An isoleucine on a strand of the archaeal ribosome-associated translation inhibitor RaiA lay at the centre of this nanobody's site, with a glycine-rich loop just before it and a helix alongside.

Target sequence: MEEESRKLGGNIELSGFRDIDSSSMIVLKKIIGNHARRISELAKKMENLHIILKPIHQREKSEKYEVHAKVLDGGKVYASEAVDRNLFVAIDDVLKRVQREME

Starting nanobody: EVQLVESGGGVVQPGGSLRLSCAASGFTVSDSVMYWYRQAAGIERELIAYITSDGSTKYVDSVKGRFTISRDNSENTMYLQMNSLRAEDTGLYYCARSEFLWREDGGIEADPDHWGQGTLVTVSS

Structure prediction before any mutation:
Amino acid sequence: MEEESRKLGGNIELSGFRDIDSSSMIVLKKIIGNHARRISELAKKMENLHIILKPIHQREKSEKYEVHAKVLDGGKVYASEAVDRNLFVAIDDVLKRVQREME
Amino acid sequence: EVQLVESGGGVVQPGGSLRLSCAASGFTVSDSVMYWYRQAAGIERELIAYITSDGSTKYVDSVKGRFTISRDNSENTMYLQMNSLRAEDTGLYYCARSEFLWREDGGIEADPDHWGQGTLVTVSS
Repeated sequence: MEEESRKLGGNIELSGFRDIDSSSMIVLKKIIGNHARRISELAKKMENLHIILKPIHQREKSEKYEVHAKVLDGGKVYASEAVDRNLFVAIDDVLKRVQREME
Repeated sequence: EVQLVESGGGVVQPGGSLRLSCAASGFTVSDSVMYWYRQAAGIERELIAYITSDGSTKYVDSVKGRFTISRDNSENTMYLQMNSLRAEDTGLYYCARSEFLWREDGGIEADPDHWGQGTLVTVSS
């Protein structure tokens, strides 16, 4: 019987998170890491998981977070977007959406 | 149990070469991010090179062109070939691993979860 290893070792890239407080970042990285492990199980070779937090504009007094996710898997690209007033919800949602695209 | 054991360190003259080995157990090197760090006396450990699961490599400028990271999956071992060694390369060399390589706005946030005990490289006349 041949025992197979987990397929980890890729990149997790975050863009646009410079202004997020450190305590929130700790929680976000745990959420993202858990999703990244699930994405690695779906992928043949997850090379990069890129999460982009779009700049927030406050002119209309609407405080929504728009996040994009992109997975590079063996040359194939999967992408998703999500918007929510709660950043943790937006991140969880965008990562669930990209996983559905990979199924 | 995850373990990393470095070997291959020693004393070498400037301009010489050494090959360091990092034997891994408890995980597969090609399913992780693998790193080489070094530590000179009185200085914090510095990341010098890494290799991701797909085989992509990166080096800091001070070693680029002189050091080559590689791995042998059949031996579950990572290597660091060090050529054109200089006195400033003297230090304790560690291998390390993590599940993923985190990047944020252009910066590397390497946070290895396992480390070897280190192997000493001395470059002197």

All structures and effects on binding were computed, and none was measured. Numbering is sequential along each chain and follows no antibody scheme.

In the starting model, the binder's CDR3 paired backbone to backbone with target G9, G10, I12 and L14 and reached across to the helix bearing K29 and R37. CDR1 and CDR2 met the loop. Each trial edited the best design so far, called the reference.

## Trial 1: T52L+D54S

In CDR2, T52 only grazed target G9 and N11, as D54 did target K45 and E47. The pair of edits was predicted to improve binding and was carried forward. Both new side chains stayed marginal, while binder E104 gained packing against target L14. Removing a negative charge near target E47 may have helped, but the edits were not separated.

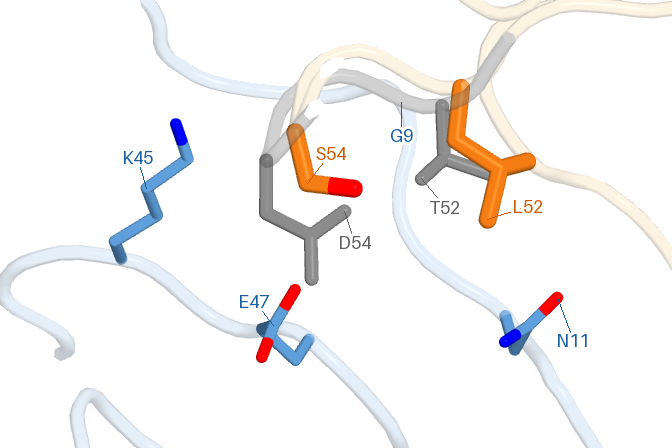
T52L+D54S, with old side chains gray, new ones orange, and target G9, N11, K45 and E47 blue. Throughout, dashed lines are the polar contacts of just the one model drawn; the text goes by what most predictions agree on, which may be fewer bonds.

## Trial 2: F100I+L101T

In CDR3, F100 nestled among target L8, G10, I12, A36, R37 and M46, and the backbone of L101 hydrogen-bonded to target G10 and I12. Predicted affinity decreased sharply. The complex could not be modelled reliably, so the new contacts were unknown. Two β-branched residues may have suited this stretch poorly.

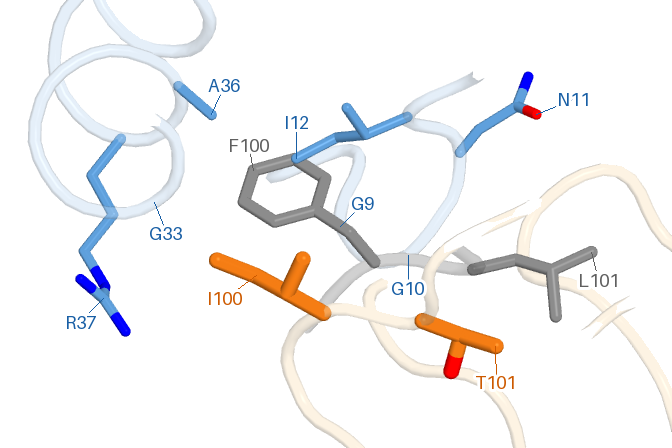
F100I+L101T beside target G10, I12, A36 and R37.

## Trial 3: L101F

This edit changed only L101, the backbone partner of target G10 and I12. The variant was expected to be a much weaker binder. F101 kept those bonds, but binder S53 lost its backbone pairing with target G9. The bulkier ring may have disturbed the neighbouring CDR2, though the contacts hardly explained so large a drop.

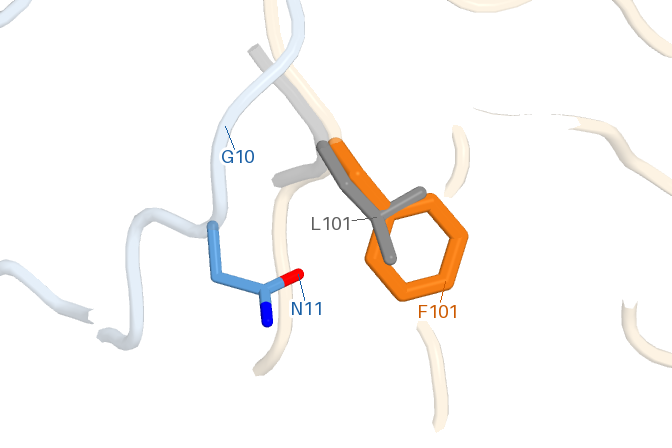
L101F next to target G10 and N11.

## Trial 4: F100H+D105S

F100 filled the pocket between the target's loop, strand and helix. Farther along CDR3, D105 bonded to the backbone of target L14 and G16 and rested on S15. The design underperformed heavily in silico. H100 no longer reached target R37 or M46, S105 traded the old contacts for a hydrogen bond to target R18, and binder E104 left target L14. A smaller, polar ring probably suited the largely hydrophobic pocket less well, although either edit could have contributed.

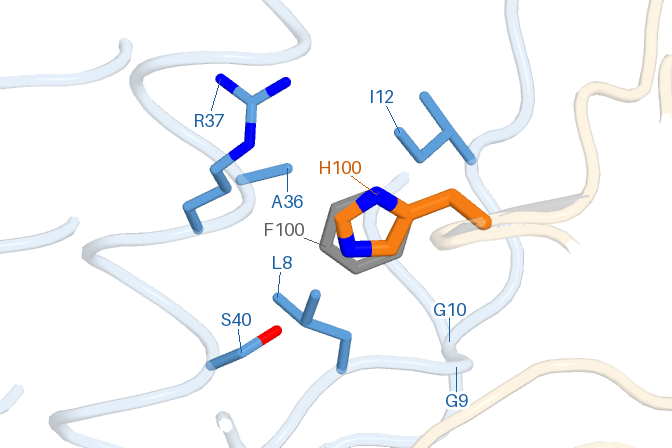
F100H among target L8, G10, I12, A36 and R37.

## Trial 5: S54R+D105Y

S54 brushed target K45 and E47, while D105 held target L14, S15 and G16. Predicted affinity was essentially unchanged, and the reference stayed. R54 lay against target E47, and Y105 switched to target R18, packing on it and bonding to its backbone. These edge positions seemed tolerant, unless opposing effects cancelled.

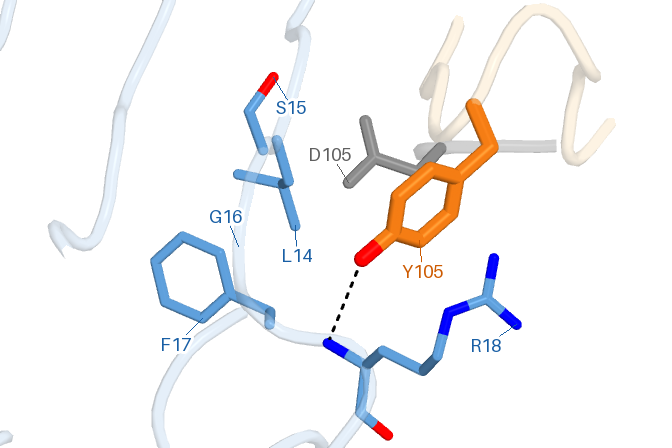
D105Y alongside target L14 through R18.

## Trial 6: E99V

E99, in CDR3, formed a salt bridge with target R37, leaned on L8 and R37, and paired with the backbone of G9. The edit was predicted to weaken binding severely. V99 kept the L8 and G9 contacts but lost R37, and binder F100 came off L8. New bonds from binder D105 to the backbone of target F17 and R18 did not compensate, suggesting that the charge pair mattered.

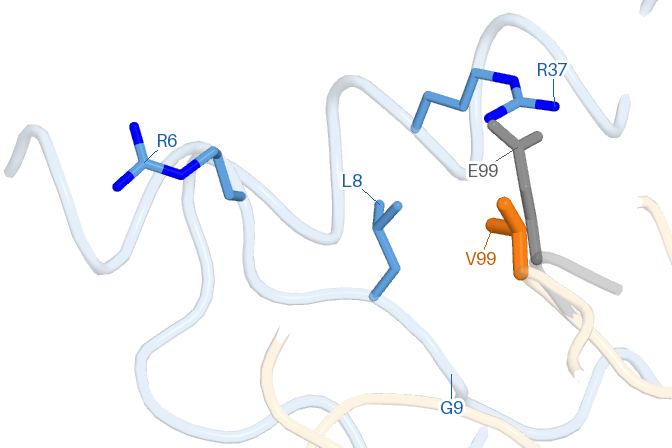
E99V with target R6, L8, G9 and R37.

## Trial 7: S53F+E109D

S53, in CDR2, sat against target G9 and hydrogen-bonded to the backbone of L8 and G9. E109, in CDR3, made a salt bridge with target K29. Together the edits were predicted to impair binding greatly. D109 kept its bridge, whereas F53 lay on target G9 and G10 without hydrogen bonds, and binder D31, V33 and E99 all lost contacts with that loop. The ring was the likelier cause, since it cannot replace serine's hydroxyl.

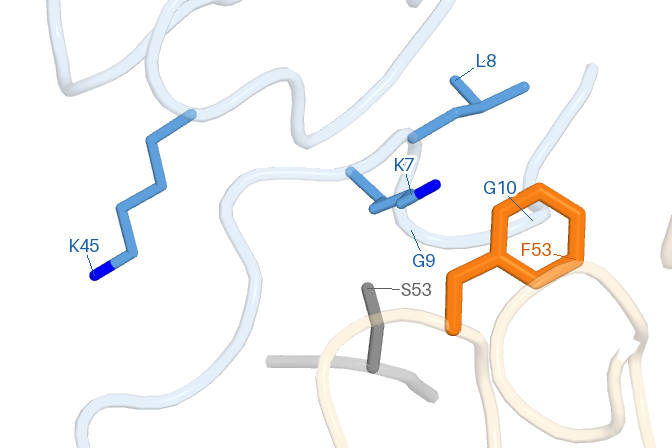
S53F near target L8, G9, G10 and K45.

## Trial 8: E104V

In CDR3, E104 touched target L14 and formed a salt bridge with K29. The valine variant outperformed the reference in silico and replaced it. V104 gave up the bridge but stayed on L14, and binder D105 gained packing on target F17 and bonds to the backbone of F17 and R18. A compact nonpolar residue may have suited L14 and settled the turn, while binder E109 still paired with K29.

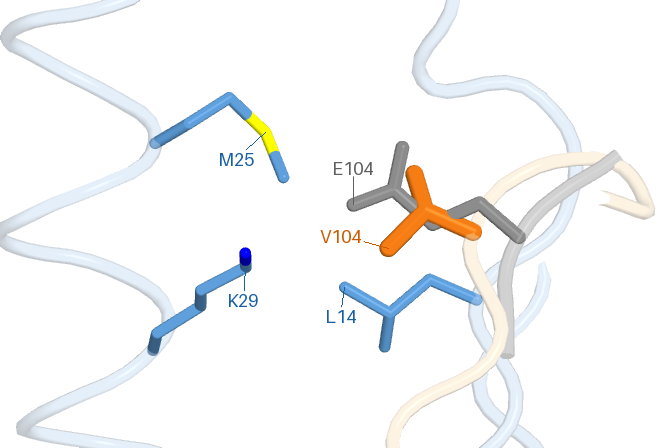
E104V facing target L14, M25 and K29.

## Trial 9: F100L+R103W

F100 contacted target L8, I12, A36, R37 and M46. R103, also in CDR3, paired with the backbone of target I12 and L14 and lay against E13. A large decrease in predicted affinity followed. L100 reached only target G10 and I12. W103 preserved the old contacts and added a hydrogen bond to target N11, which binder L52 now also packed against. An underfilled pocket was the more plausible explanation.

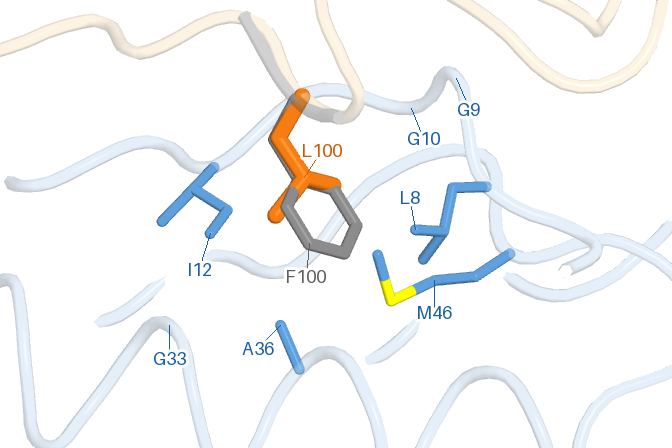
F100L amid target L8, G10, I12, A36 and M46.

## Trial 10: S53H+L101Y

S53 was hydrogen-bonded to target L8 and G9, and L101 to target G10 and I12. This combination was expected to be a far weaker binder. H53 found no lasting contact, Y101 paired with target N11 and I12, and binder D31 and V33 lost contacts with the target loop. As in trials 3 and 7, added bulk may have crowded that loop.

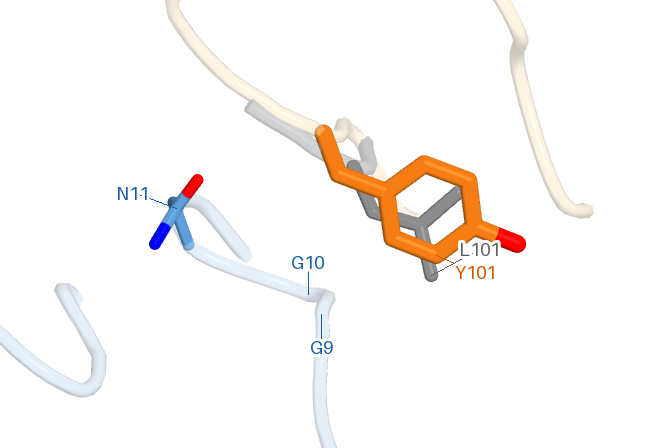
L101Y beside target G9, G10 and N11.

## Trial 11: E99Y+V104Y

E99 supplied the salt bridge to target R37, and V104 rested on target L14. In silico, the design underperformed by a wide margin. Y99 packed against R37 with no charge to offer it. Y104 additionally reached target M25, but binder D105 lost its pairing with L14 and its packing on target F17. The missing bridge echoed trial 6, although disturbance around position 104 may have added to the cost.

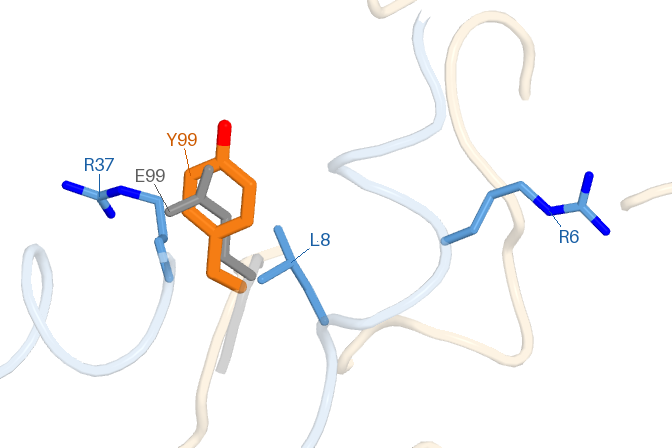
E99Y with target R6, L8 and R37.

## Trial 12: S54F

S54, in CDR2, had no persistent contact with the target in this reference. Phenylalanine left predicted binding about where it was and was not kept. F54 lay against target K45 and E47, where a ring probably gained little from exposed, charged side chains.

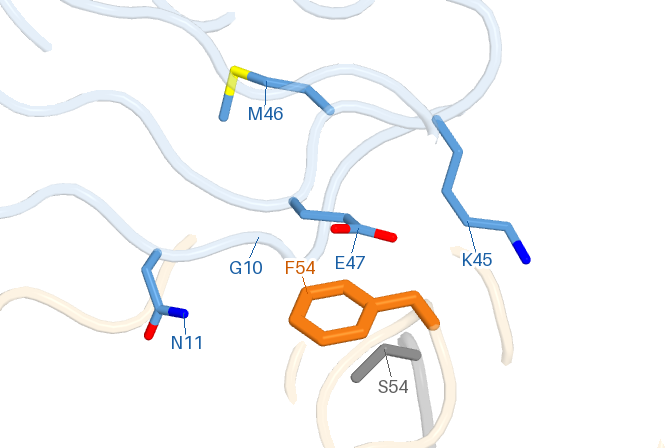
S54F near target K45, M46 and E47.

## Trial 13: W102F+D105S

W102, in CDR3, spanned target I12 and L14 on the strand and K29, I32 and G33 on the helix. D105 engaged target L14 through R18. The edits were predicted to weaken binding, though less drastically than the earlier losses. F102 lacked the L14 and G33 contacts, and S105 retained only backbone pairing with L14. Both the smaller ring and the missing carboxylate were plausible causes.

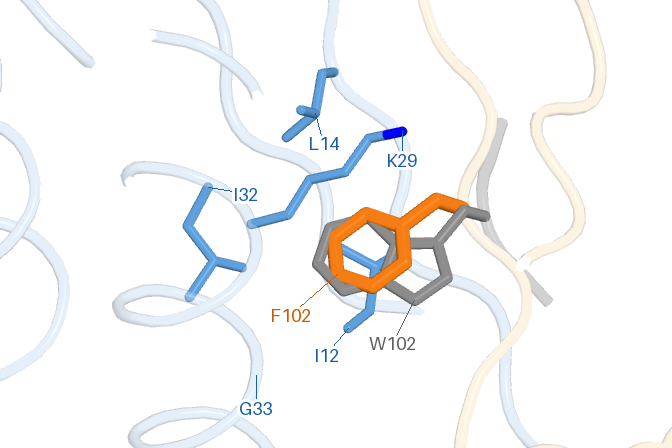
W102F among target I12, L14, K29, I32 and G33.

## Trial 14: S53N+I108L

S53 bonded to the backbone of target L8 and G9, while I108 in CDR3 made no stable contact. Predicted affinity increased, and this design became the reference. N53 preserved serine's bonds, added one to the backbone of target M46 and packed against K45. Binder S54 met target E47, although W102 slipped off target L14 and R103 off E13. L108 stayed clear of the target, so asparagine's longer polar reach was the likelier, but unproven, cause.

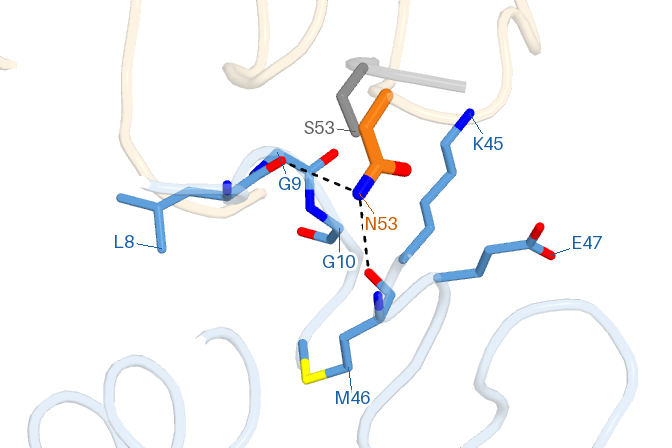
S53N with target L8, G9, K45 and M46.

## Trial 15: N53Q+E109R

N53 linked target L8 and G9 with K45 and M46, and E109 paired with target K29. These edits were predicted to impair binding severely. The nanobody shifted: Q53 bonded to target N11 instead, binder D31 and V33 lost loop contacts, and R109 placed a positive charge near K29. Repulsion, an overlong amide or both could have been responsible.

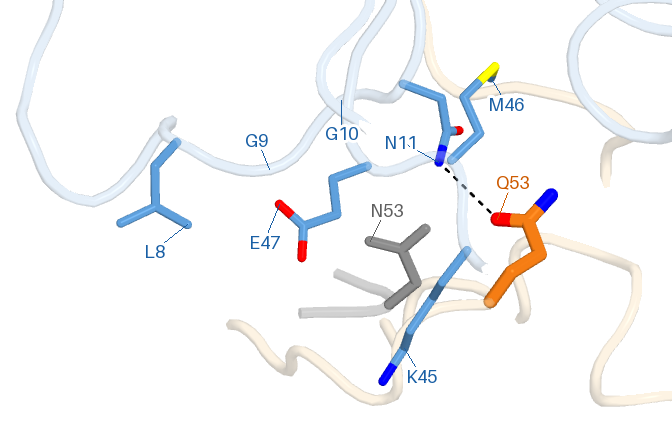
N53Q near target G9, N11, K45 and M46.

## Trial 16: E99V+F100M

E99 and F100 both touched target L8 and R37, with E99 forming the salt bridge and F100 extending to I12, A36 and M46. Predicted affinity decreased steeply. V99 touched only target K7, and M100 remained in the pocket but missed A36 and R37. Both had let go of the helix, but E99V had been very costly alone, so methionine's share was unclear.

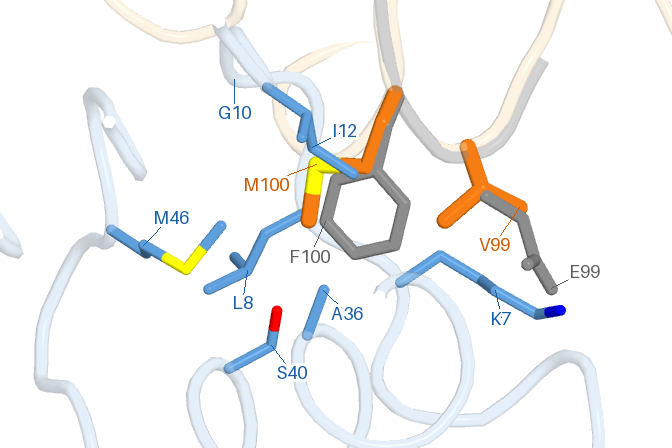
E99V+F100M with target K7, L8, I12, A36 and M46.

## What the predictions favored

The best design came from trial 14 and carried T52L+S53N+D54S+E104V+I108L. Its interface was modelled with confidence, and it was expected to be a much stronger binder than the start.

Final nanobody: EVQLVESGGGVVQPGGSLRLSCAASGFTVSDSVMYWYRQAAGIERELIAYILNSGSTKYVDSVKGRFTISRDNSENTMYLQMNSLRAEDTGLYYCARSEFLWRVDGGLEADPDHWGQGTLVTVSS

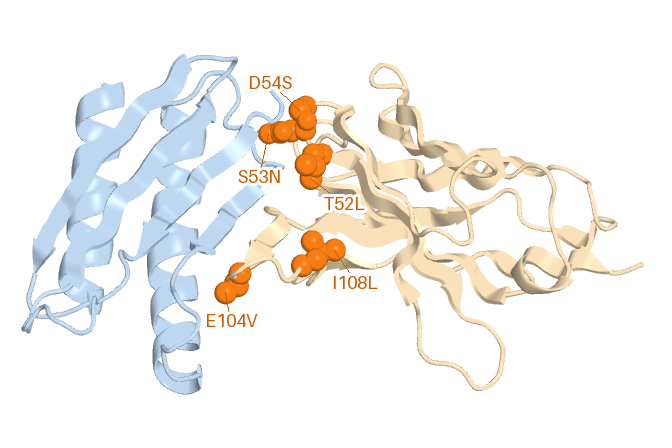
The final complex, with the target pale blue, the binder pale orange and side chains that differ from the start as orange spheres.

The predictions favored a CDR3 whose backbone paired with target G9, G10, I12 and L14 while its side chains gripped the helix. That meant glutamate at binder position 99 for target R37, phenylalanine at 100 for the hydrophobic pocket, leucine at 101 and tryptophan at 102 to span strand and helix. Valine was preferred over glutamate at 104, beside target L14. Single edits supported the choices at 99, 101 and 104, while the others rested on paired edits.

Around this core, the models favored a short hydrogen-bonding residue at binder position 53, particularly asparagine, and an acid at 109 facing target K29. Binder D105 bonded well to the loop after the target strand but might be replaceable, and position 54 accepted varied side chains. The changes to avoid were removing the charge at 99, shrinking the aromatics at 100 or 102, placing rings at 53 or 101, and bringing a positive charge near target K29.